# Side-chain edits in a minibinder against bacterial 8-oxo-dGTP diphosphatase

The starting design is a 64-residue helical minibinder that rests its first two helices, and the loop between them, against a bacterial 8-oxo-dGTP diphosphatase.

Target sequence: MKKLIHVVCLVLADRKGLFFAAQRPVGKSQSLLWEFPGGKVEPGENAEDALRREIREELSWTVGELKRLPDSTHEYDFGTIRLTPFLHECVERPLISLTEHIDSKWVVPSEWTLLKWAPADIPIVEHLVKEVLVYA

Starting binder: SEYEKIAEEILEEKQDEFIKMLKYVESKGFSDEQMKDMFFEVASLFYSDEQIEIMFDRVMKLIQ

The two are predicted to dock like this:
Amino acid sequence: MKKLIHVVCLVLADRKGLFFAAQRPVGKSQSLLWEFPGGKVEPGENAEDALRREIREELSWTVGELKRLPDSTHEYDFGTIRLTPFLHECVERPLISLTEHIDSKWVVPSEWTLLKWAPADIPIVEHLVKEVLVYA
Amino acid sequence: SEYEKIAEEILEEKQDEFIKMLKYVESKGFSDEQMKDMFFEVASLFYSDEQIEIMFDRVMKLIQ
């Protein structure tokens, strides 16, 4: 079987249905774009543990319950990349400190297009706005 | 060099797939170092470390 690289990210929503986005730092070709924080699942980790580790590292916060959202799977001749978003709905906005990102914002779902998003996250945002945050 | 010539032959056949993968990984916000690690992880079943190093460097120039 080909190698699988599993990537996870956090969709954090408050009780008003606003969702958290973080802005990438200055540097590379995709600098300053907005994204859902996360990272790569490492050997020996399950997906939720990996996300909790990444969120602790990036936001200085220990996230609670996670609900898995639909994957994106990207097949290539030499391997597969899988991206899994997880939803956390908070009652109170957490106290977070950014360690790698330069800014953050709680986004009104209908206004998501006012931000420039990382291309890999756009399908997640579209699904979130259309189907997840309107779901009872 | 010999390694460069072999890498160029591989890229003639596989370049589009390599570009697609690295663009996707870049679009998810990984650093160049992280992207290199991921590229090595998937390619090491098929190519030597020296071949992969050359191929990664060349594809990154094409993306940037």

Helix 1 runs from the target's loop residues D77 and F78, across strand residues Y76, H74, I81 and L83, to P119 and A120 in a target helix. The binder's connecting loop sets F30 against target V7, G39 and K40, while helix 2 covers target K3, I5, K40 and F78.

All structures and outcomes here are computed predictions, with no experiment to confirm them. Each trial is compared with the reference, meaning the best design so far. Residues belong to the binder unless identified as the target's.

## 1. Y24I+E41L

Y24I+E41L scores below the starting design and cannot be placed reliably on the target. In the reference, Y24 hydrogen-bonds to target H74 and lies against target I81 and A120, while E41 forms a salt bridge with target K40. Neither aliphatic replacement can make those polar interactions, and isoleucine lacks the ring's reach, so either edit could be responsible.

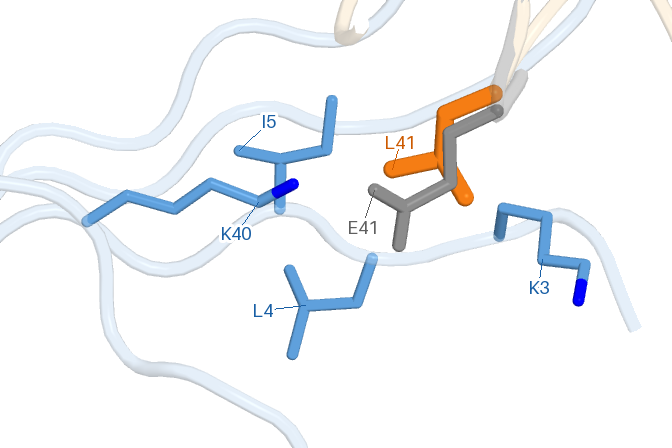
E41L laid onto the earlier pose near target I5 and K40, with the old side chain gray, the new one orange and target residues blue. Only one of the repeated predictions is pictured each time, with dashes for its possible hydrogen bonds; the discussion ignores those that don't recur across predictions.

## 2. K14I+K20A

With K14I+K20A, the design scores below the reference, and its position is uncertain. Both lysines sit on helix 1, K14 pairing with target D77 and K20 leaning on target Y76. Losing the salt bridge may matter especially because the binder's acidic E17 also lies near that aspartate.

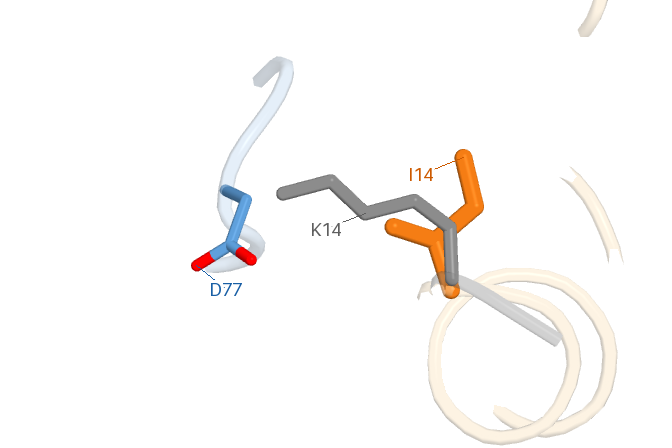
K14I beside target D77, overlaid on the earlier pose.

## 3. M21F+Y24F

M21F+Y24F scores far above the reference, and both edits carry forward. On helix 1, F21 meets the same target residues as methionine did: Y76, F78 and I81. F24 stays against target H74, I81 and A120 but gives up the hydrogen bond to the histidine. Nearby, S27 and K28 lose hydrogen bonds to the target backbone, and E17 loses contact with target F78.

The contacts alone don't explain the gain. Rigid, nonpolar rings plausibly fit this aromatic and aliphatic patch more closely, though neither edit can be credited separately.

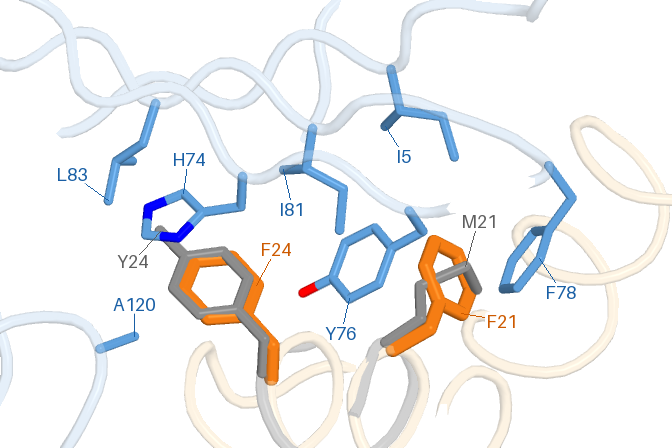
M21F and Y24F among target H74, Y76, F78, I81 and A120.

## 4. F18L+L45V

The pair F18L+L45V scores below the new reference. L18 on helix 1 still touches target F78, but the ring-to-ring contact is gone. On helix 2, L45 reaches target K2 and K3, whereas valine reaches only the latter. Both edits shrink a hydrophobic side chain, which probably thins the packing.

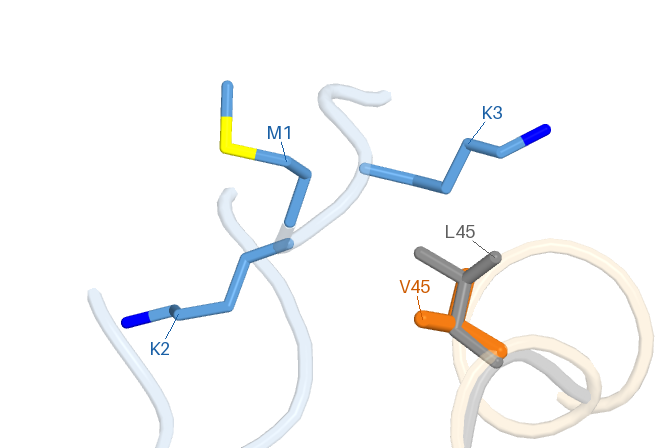
L45V next to target M1, K2 and K3.

## 5. F30K+L45R

F30K+L45R scores far below the reference, with no dependable binding arrangement predicted. In the reference, loop residue F30 covers target V7, G39 and K40, and L45 lies along target K2 and K3. Each edit swaps a hydrophobic group for a positive charge beside target lysine, so lost packing and repulsion are both likely.

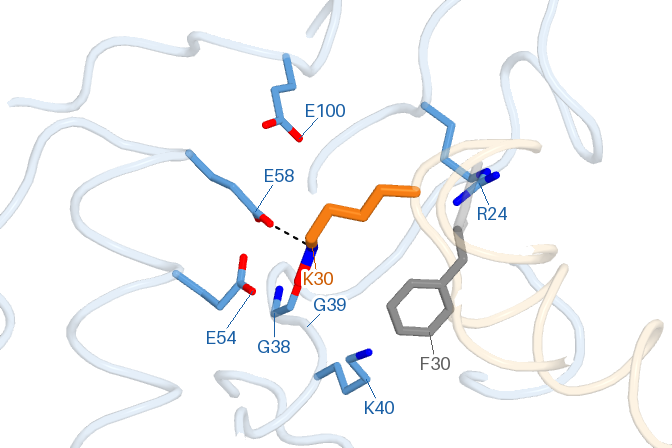
F30K with target R24, G39, K40, E54 and E58.

## 6. K28L+Q51V

K28L+Q51V scores above the reference and replaces it, so both edits stay. At the end of helix 1, K28 contacts target L83 and A120, forms a salt bridge with target D121 and makes a backbone hydrogen bond to target R24. Leucine keeps only the nonpolar contacts, and neighboring S27 gains contact with target A120.

Burying a lysine here may cost more than its salt bridge repays. Position 51, on helix 3, has no consistent target contact before or after, but an indirect contribution cannot be excluded.

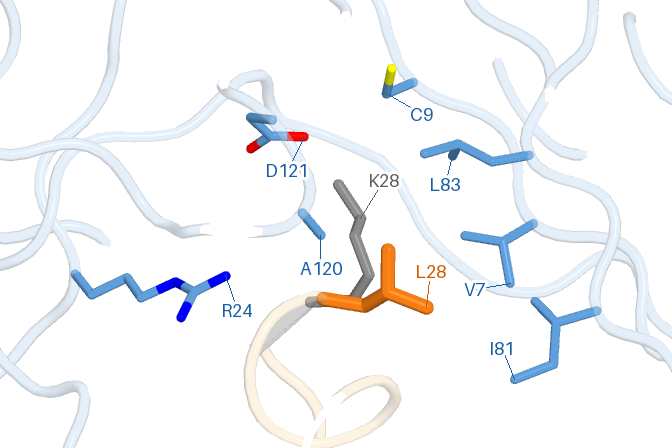
K28L surrounded by target R24, L83, A120 and D121.

## 7. M38Y+V42E

The M38Y+V42E variant scores far below the reference, and its placement is unresolved. On helix 2 of the reference, M38 rests on target I5 and K40, and V42 nestles against target I5, F78 and G79. Glutamate would bring charge into a largely nonpolar spot, and tyrosine may fit less easily than flexible methionine.

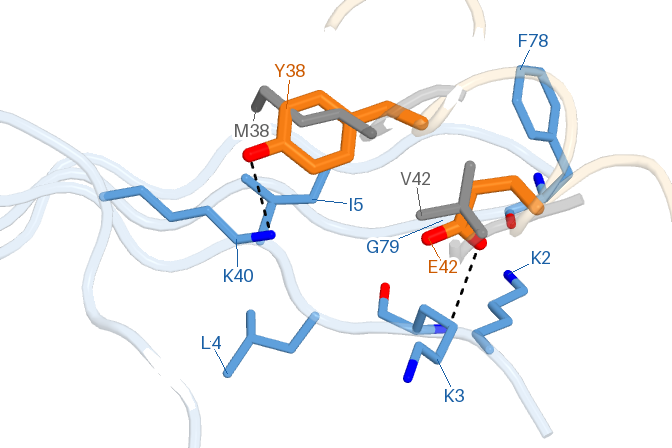
M38Y and V42E near target I5, K40, F78 and G79.

## 8. F30Y+E41R

Combining edits as F30Y+E41R gives a design that scores far below the reference and lacks a trustworthy pose. F30 normally lies against target V7 and K40, while E41 touches target I5 and pairs with that same lysine. Arginine would turn the attraction into repulsion, and the tyrosine hydroxyl may be awkward to bury.

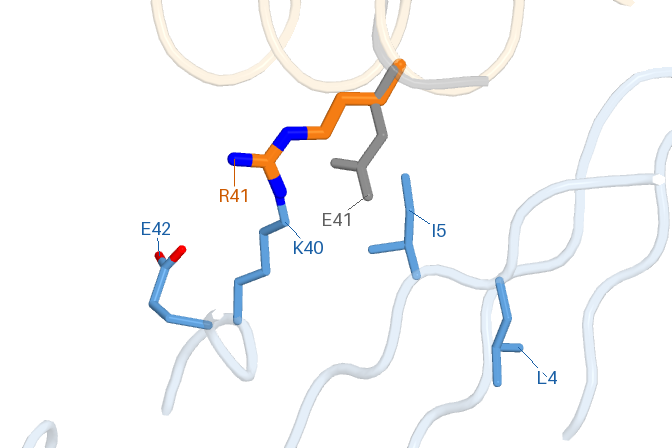
E41R superimposed on the earlier pose, beside target I5, K40 and E42.

## 9. F24E+V42Q

F24E+V42Q scores far below the reference. E24 hydrogen-bonds to target H74 and Y76 and still touches target I81, but loses the ring's contact with target A120. Q42 keeps target I5 and F78 and trades target G79 for K3. Elsewhere, F21 and F39 gain contacts while L45 leaves target K2. The new hydrogen bonds apparently fail to repay the cost of stripping water from polar groups at these hydrophobic sites.

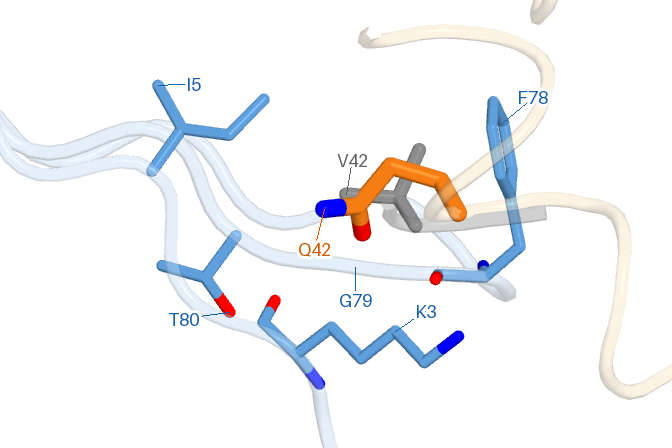
V42Q among target K3, I5, F78 and G79.

## 10. F21V+F46M

With F21V+F46M, the binder scores far below the reference and has no clear position on the target. Both original rings touch target F78, F21 from helix 1 and F46 from helix 2, and F21 also meets target Y76 and I81. Valine is probably too short to span that patch, and methionine offers no flat aromatic face.

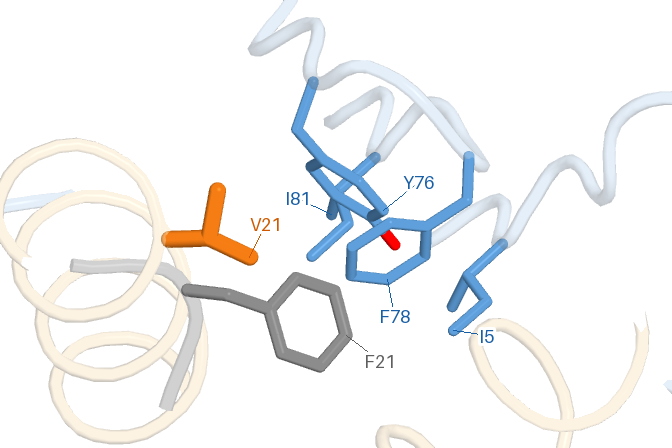
F21V facing target I5, Y76, F78 and I81.

## 11. G29W+M38Y

G29W+M38Y scores far below the reference. Loop residue G29 only grazes target R24 and E35, whereas tryptophan lies against target R24 and P25. Y38 retains methionine's contacts with target I5 and K40, and F21 gains target I5, but F30 loses target K40. Replacing glycine may strain the loop, or the added bulk may displace F30. More contact does not guarantee a better fit.

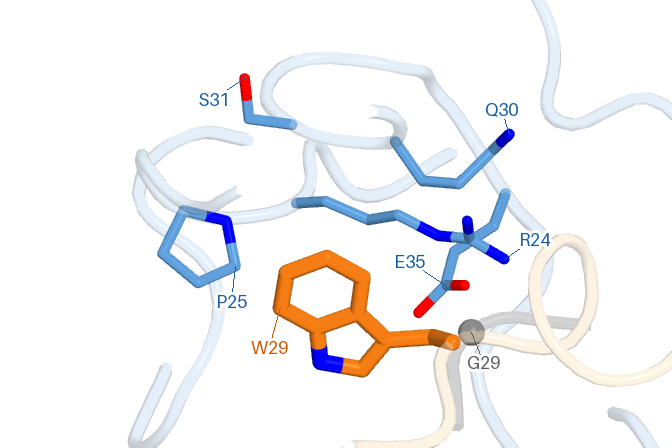
G29W beside target R24, P25 and E35.

## 12. F21H+L28F

The F21H+L28F design scores far below the reference and cannot be positioned with confidence. Histidine puts a smaller, more polar ring where F21 meets target Y76, F78 and I81. Phenylalanine adds bulk where L28 fits against target L83 and A120. Poorer hydrophobic packing at the first site and crowding at the second are both plausible.

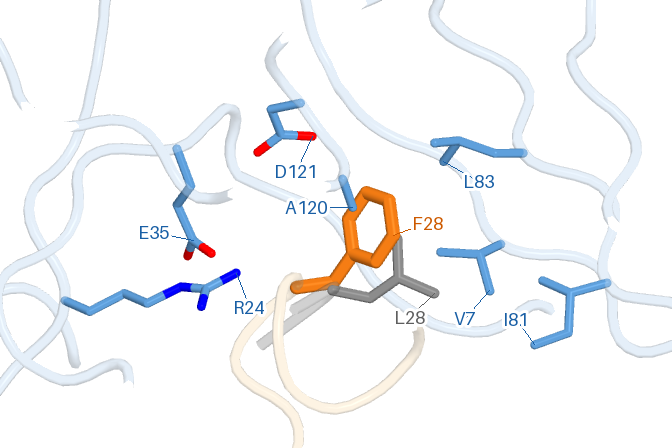
L28F laid onto the earlier pose, among target V7, I81, L83 and A120.

## 13. E17W+K20M

E17W+K20M scores far below the reference, leaving the binding geometry in doubt. Despite sharing its charge with target D77, E17 hydrogen-bonds to that residue's backbone and fits along target Y76 and F78. Tryptophan removes the like charge but is bulky and cannot accept such a bond. K20 only brushes target Y76, which makes E17W the likelier cause, though it is not isolated.

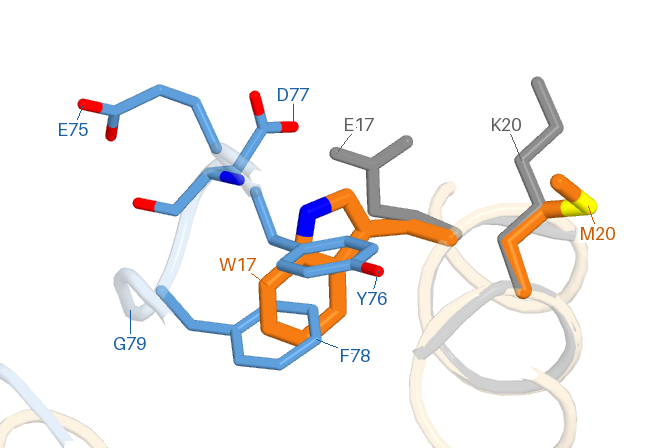
E17W and K20M overlaid on the earlier pose, along target Y76, D77 and F78.

## 14. E26K+F30V

The pair E26K+F30V scores far below the reference. Near the end of helix 1, K26 keeps contact with target Q30 but loses glutamate's hydrogen bond to target S29. V30 no longer holds target V7 and K40, and L28 comes away from target L83. This suggests that the large ring helps seat the whole turn, although the charge reversal may contribute.

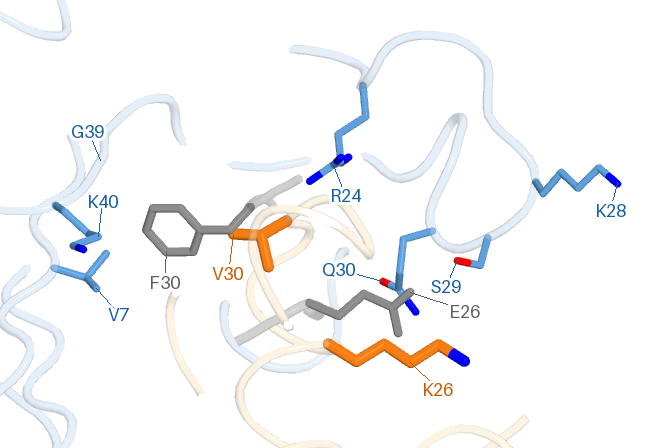
E26K and F30V with target V7, S29, Q30 and K40.

## 15. S27G+L28F

S27G+L28F scores far below the reference. S27 makes a backbone hydrogen bond to target R24 and sits against target P119 and A120, whereas glycine only skims the area. F28 keeps leucine's partners and adds target V7 and I81. Glycine may loosen the helix end, and the larger ring may shift it despite the extra contacts.

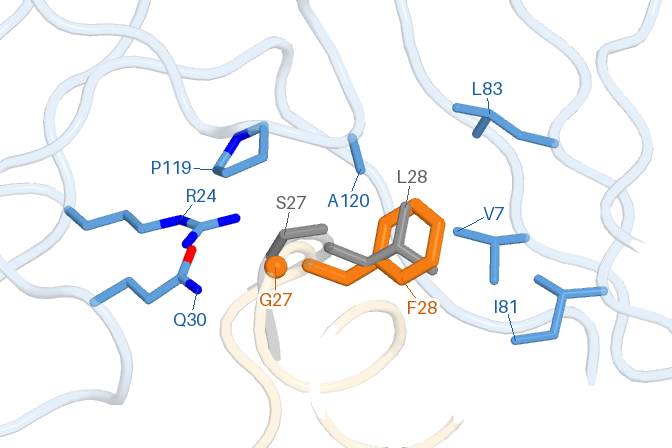
S27G and L28F near target V7, R24, L83, P119 and A120.

## 16. F24D+E26R

With F24D+E26R, the design scores below the reference. D24 hydrogen-bonds to target Y76 but abandons the ring's packing against target H74, I81 and A120. R26 still touches target Q30, without the hydrogen bond to target S29. New contacts from K20 to target Y76 and from F21 to target I5 seem insufficient to offset these losses.

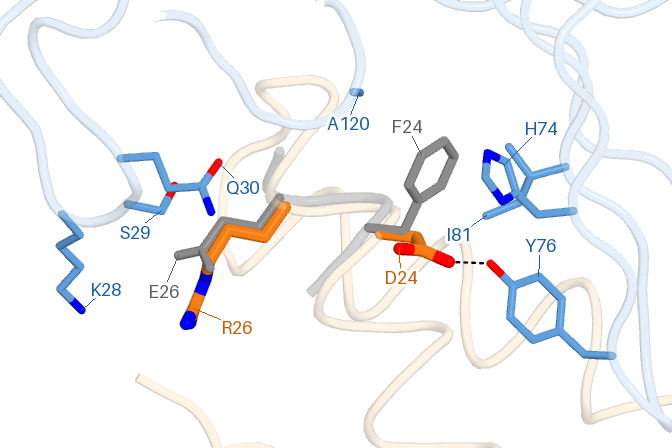
F24D and E26R with target S29, Q30, H74, Y76 and I81.

## 17. K20R+F46I

K20R+F46I scores below the reference. Arginine lies more fully against target Y76 than lysine does and adds a hydrogen bond to the backbone of target E75. I46 still meets target F78, while L45 loses target K2. Giving up the aromatic pairing at position 46 may outweigh whatever arginine adds.

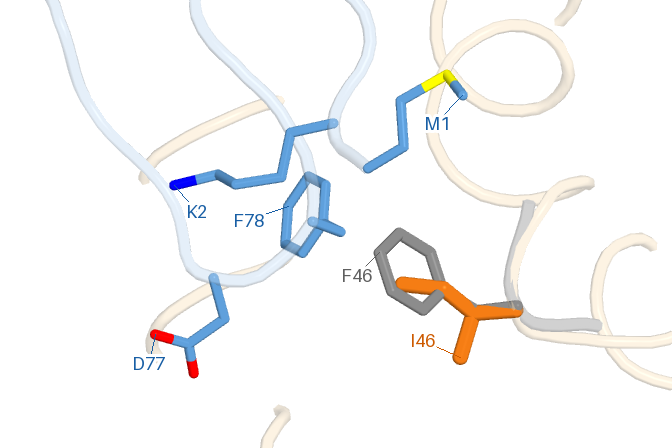
F46I beside target K2, D77 and F78.

## 18. E26R+V42K

The E26R+V42K variant scores far below the reference, and no reliable complex emerges. It replaces the glutamate that bonds to target S29 and the compact valine tucked against target I5, F78 and G79. As with glutamate and glutamine, a long polar side chain probably suits position 42 poorly, though each comes with a second edit.

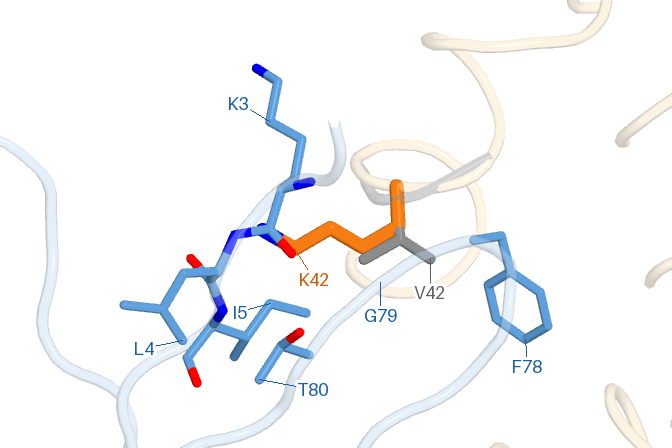
V42K superimposed on the earlier pose, near target K3, I5, F78 and G79.

## 19. K20E+L45P

K20E+L45P scores about level with the reference, and neither edit is kept. Position 20 makes only glancing contact with target Y76 whichever charge it carries. P45 keeps target K3 but loses target K2, and V42 loses target G79. Both edited sites appear peripheral, and proline may be tolerated because it falls near the end of helix 2.

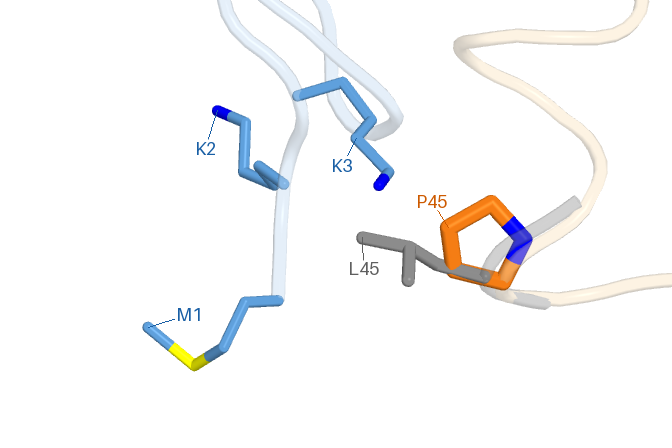
L45P next to target M1, K2 and K3.

## The final design and what the target favors

The best design of the series comes from trial 6 and carries M21F+Y24F+K28L+Q51V. It scores far above the start, and its interface is confidently predicted.

Final binder: SEYEKIAEEILEEKQDEFIKFLKFVESLGFSDEQMKDMFFEVASLFYSDEVIEIMFDRVMKLIQ

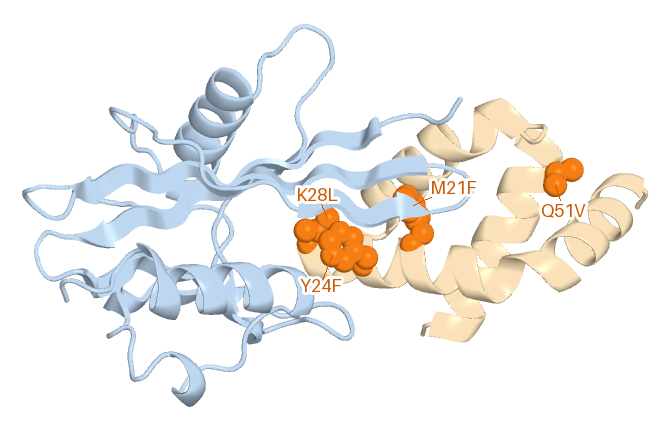
The whole final complex, with the target pale blue, the binder pale orange and side chains that differ from the start as orange spheres.

Because the edits come in pairs, preferences at single positions are inferences. The predictions favor a hydrophobic center, with phenylalanines at 21 and 24 covering target H74, Y76, F78 and I81, and a medium-sized leucine at 28 against target L83 and A120. They also favor F30 over target V7 and K40, flexible M38 and compact V42 on target I5, and rings at 18 and 46 around target F78.

Around that center, the favored designs keep specific polar partners: K14 and E17 with target D77, E26 with target S29, the S27 backbone with target R24, and E41 with target K40. Positions 20 and 45 look more permissive.

The predictions disfavor polar or charged side chains at 21, 24, 30 and 42, smaller replacements for the interface rings, and extra bulk at 17, 28, 29 and 38. Overall, they favor closely fitting nonpolar side chains in the center, even at the cost of a hydrogen bond or salt bridge there.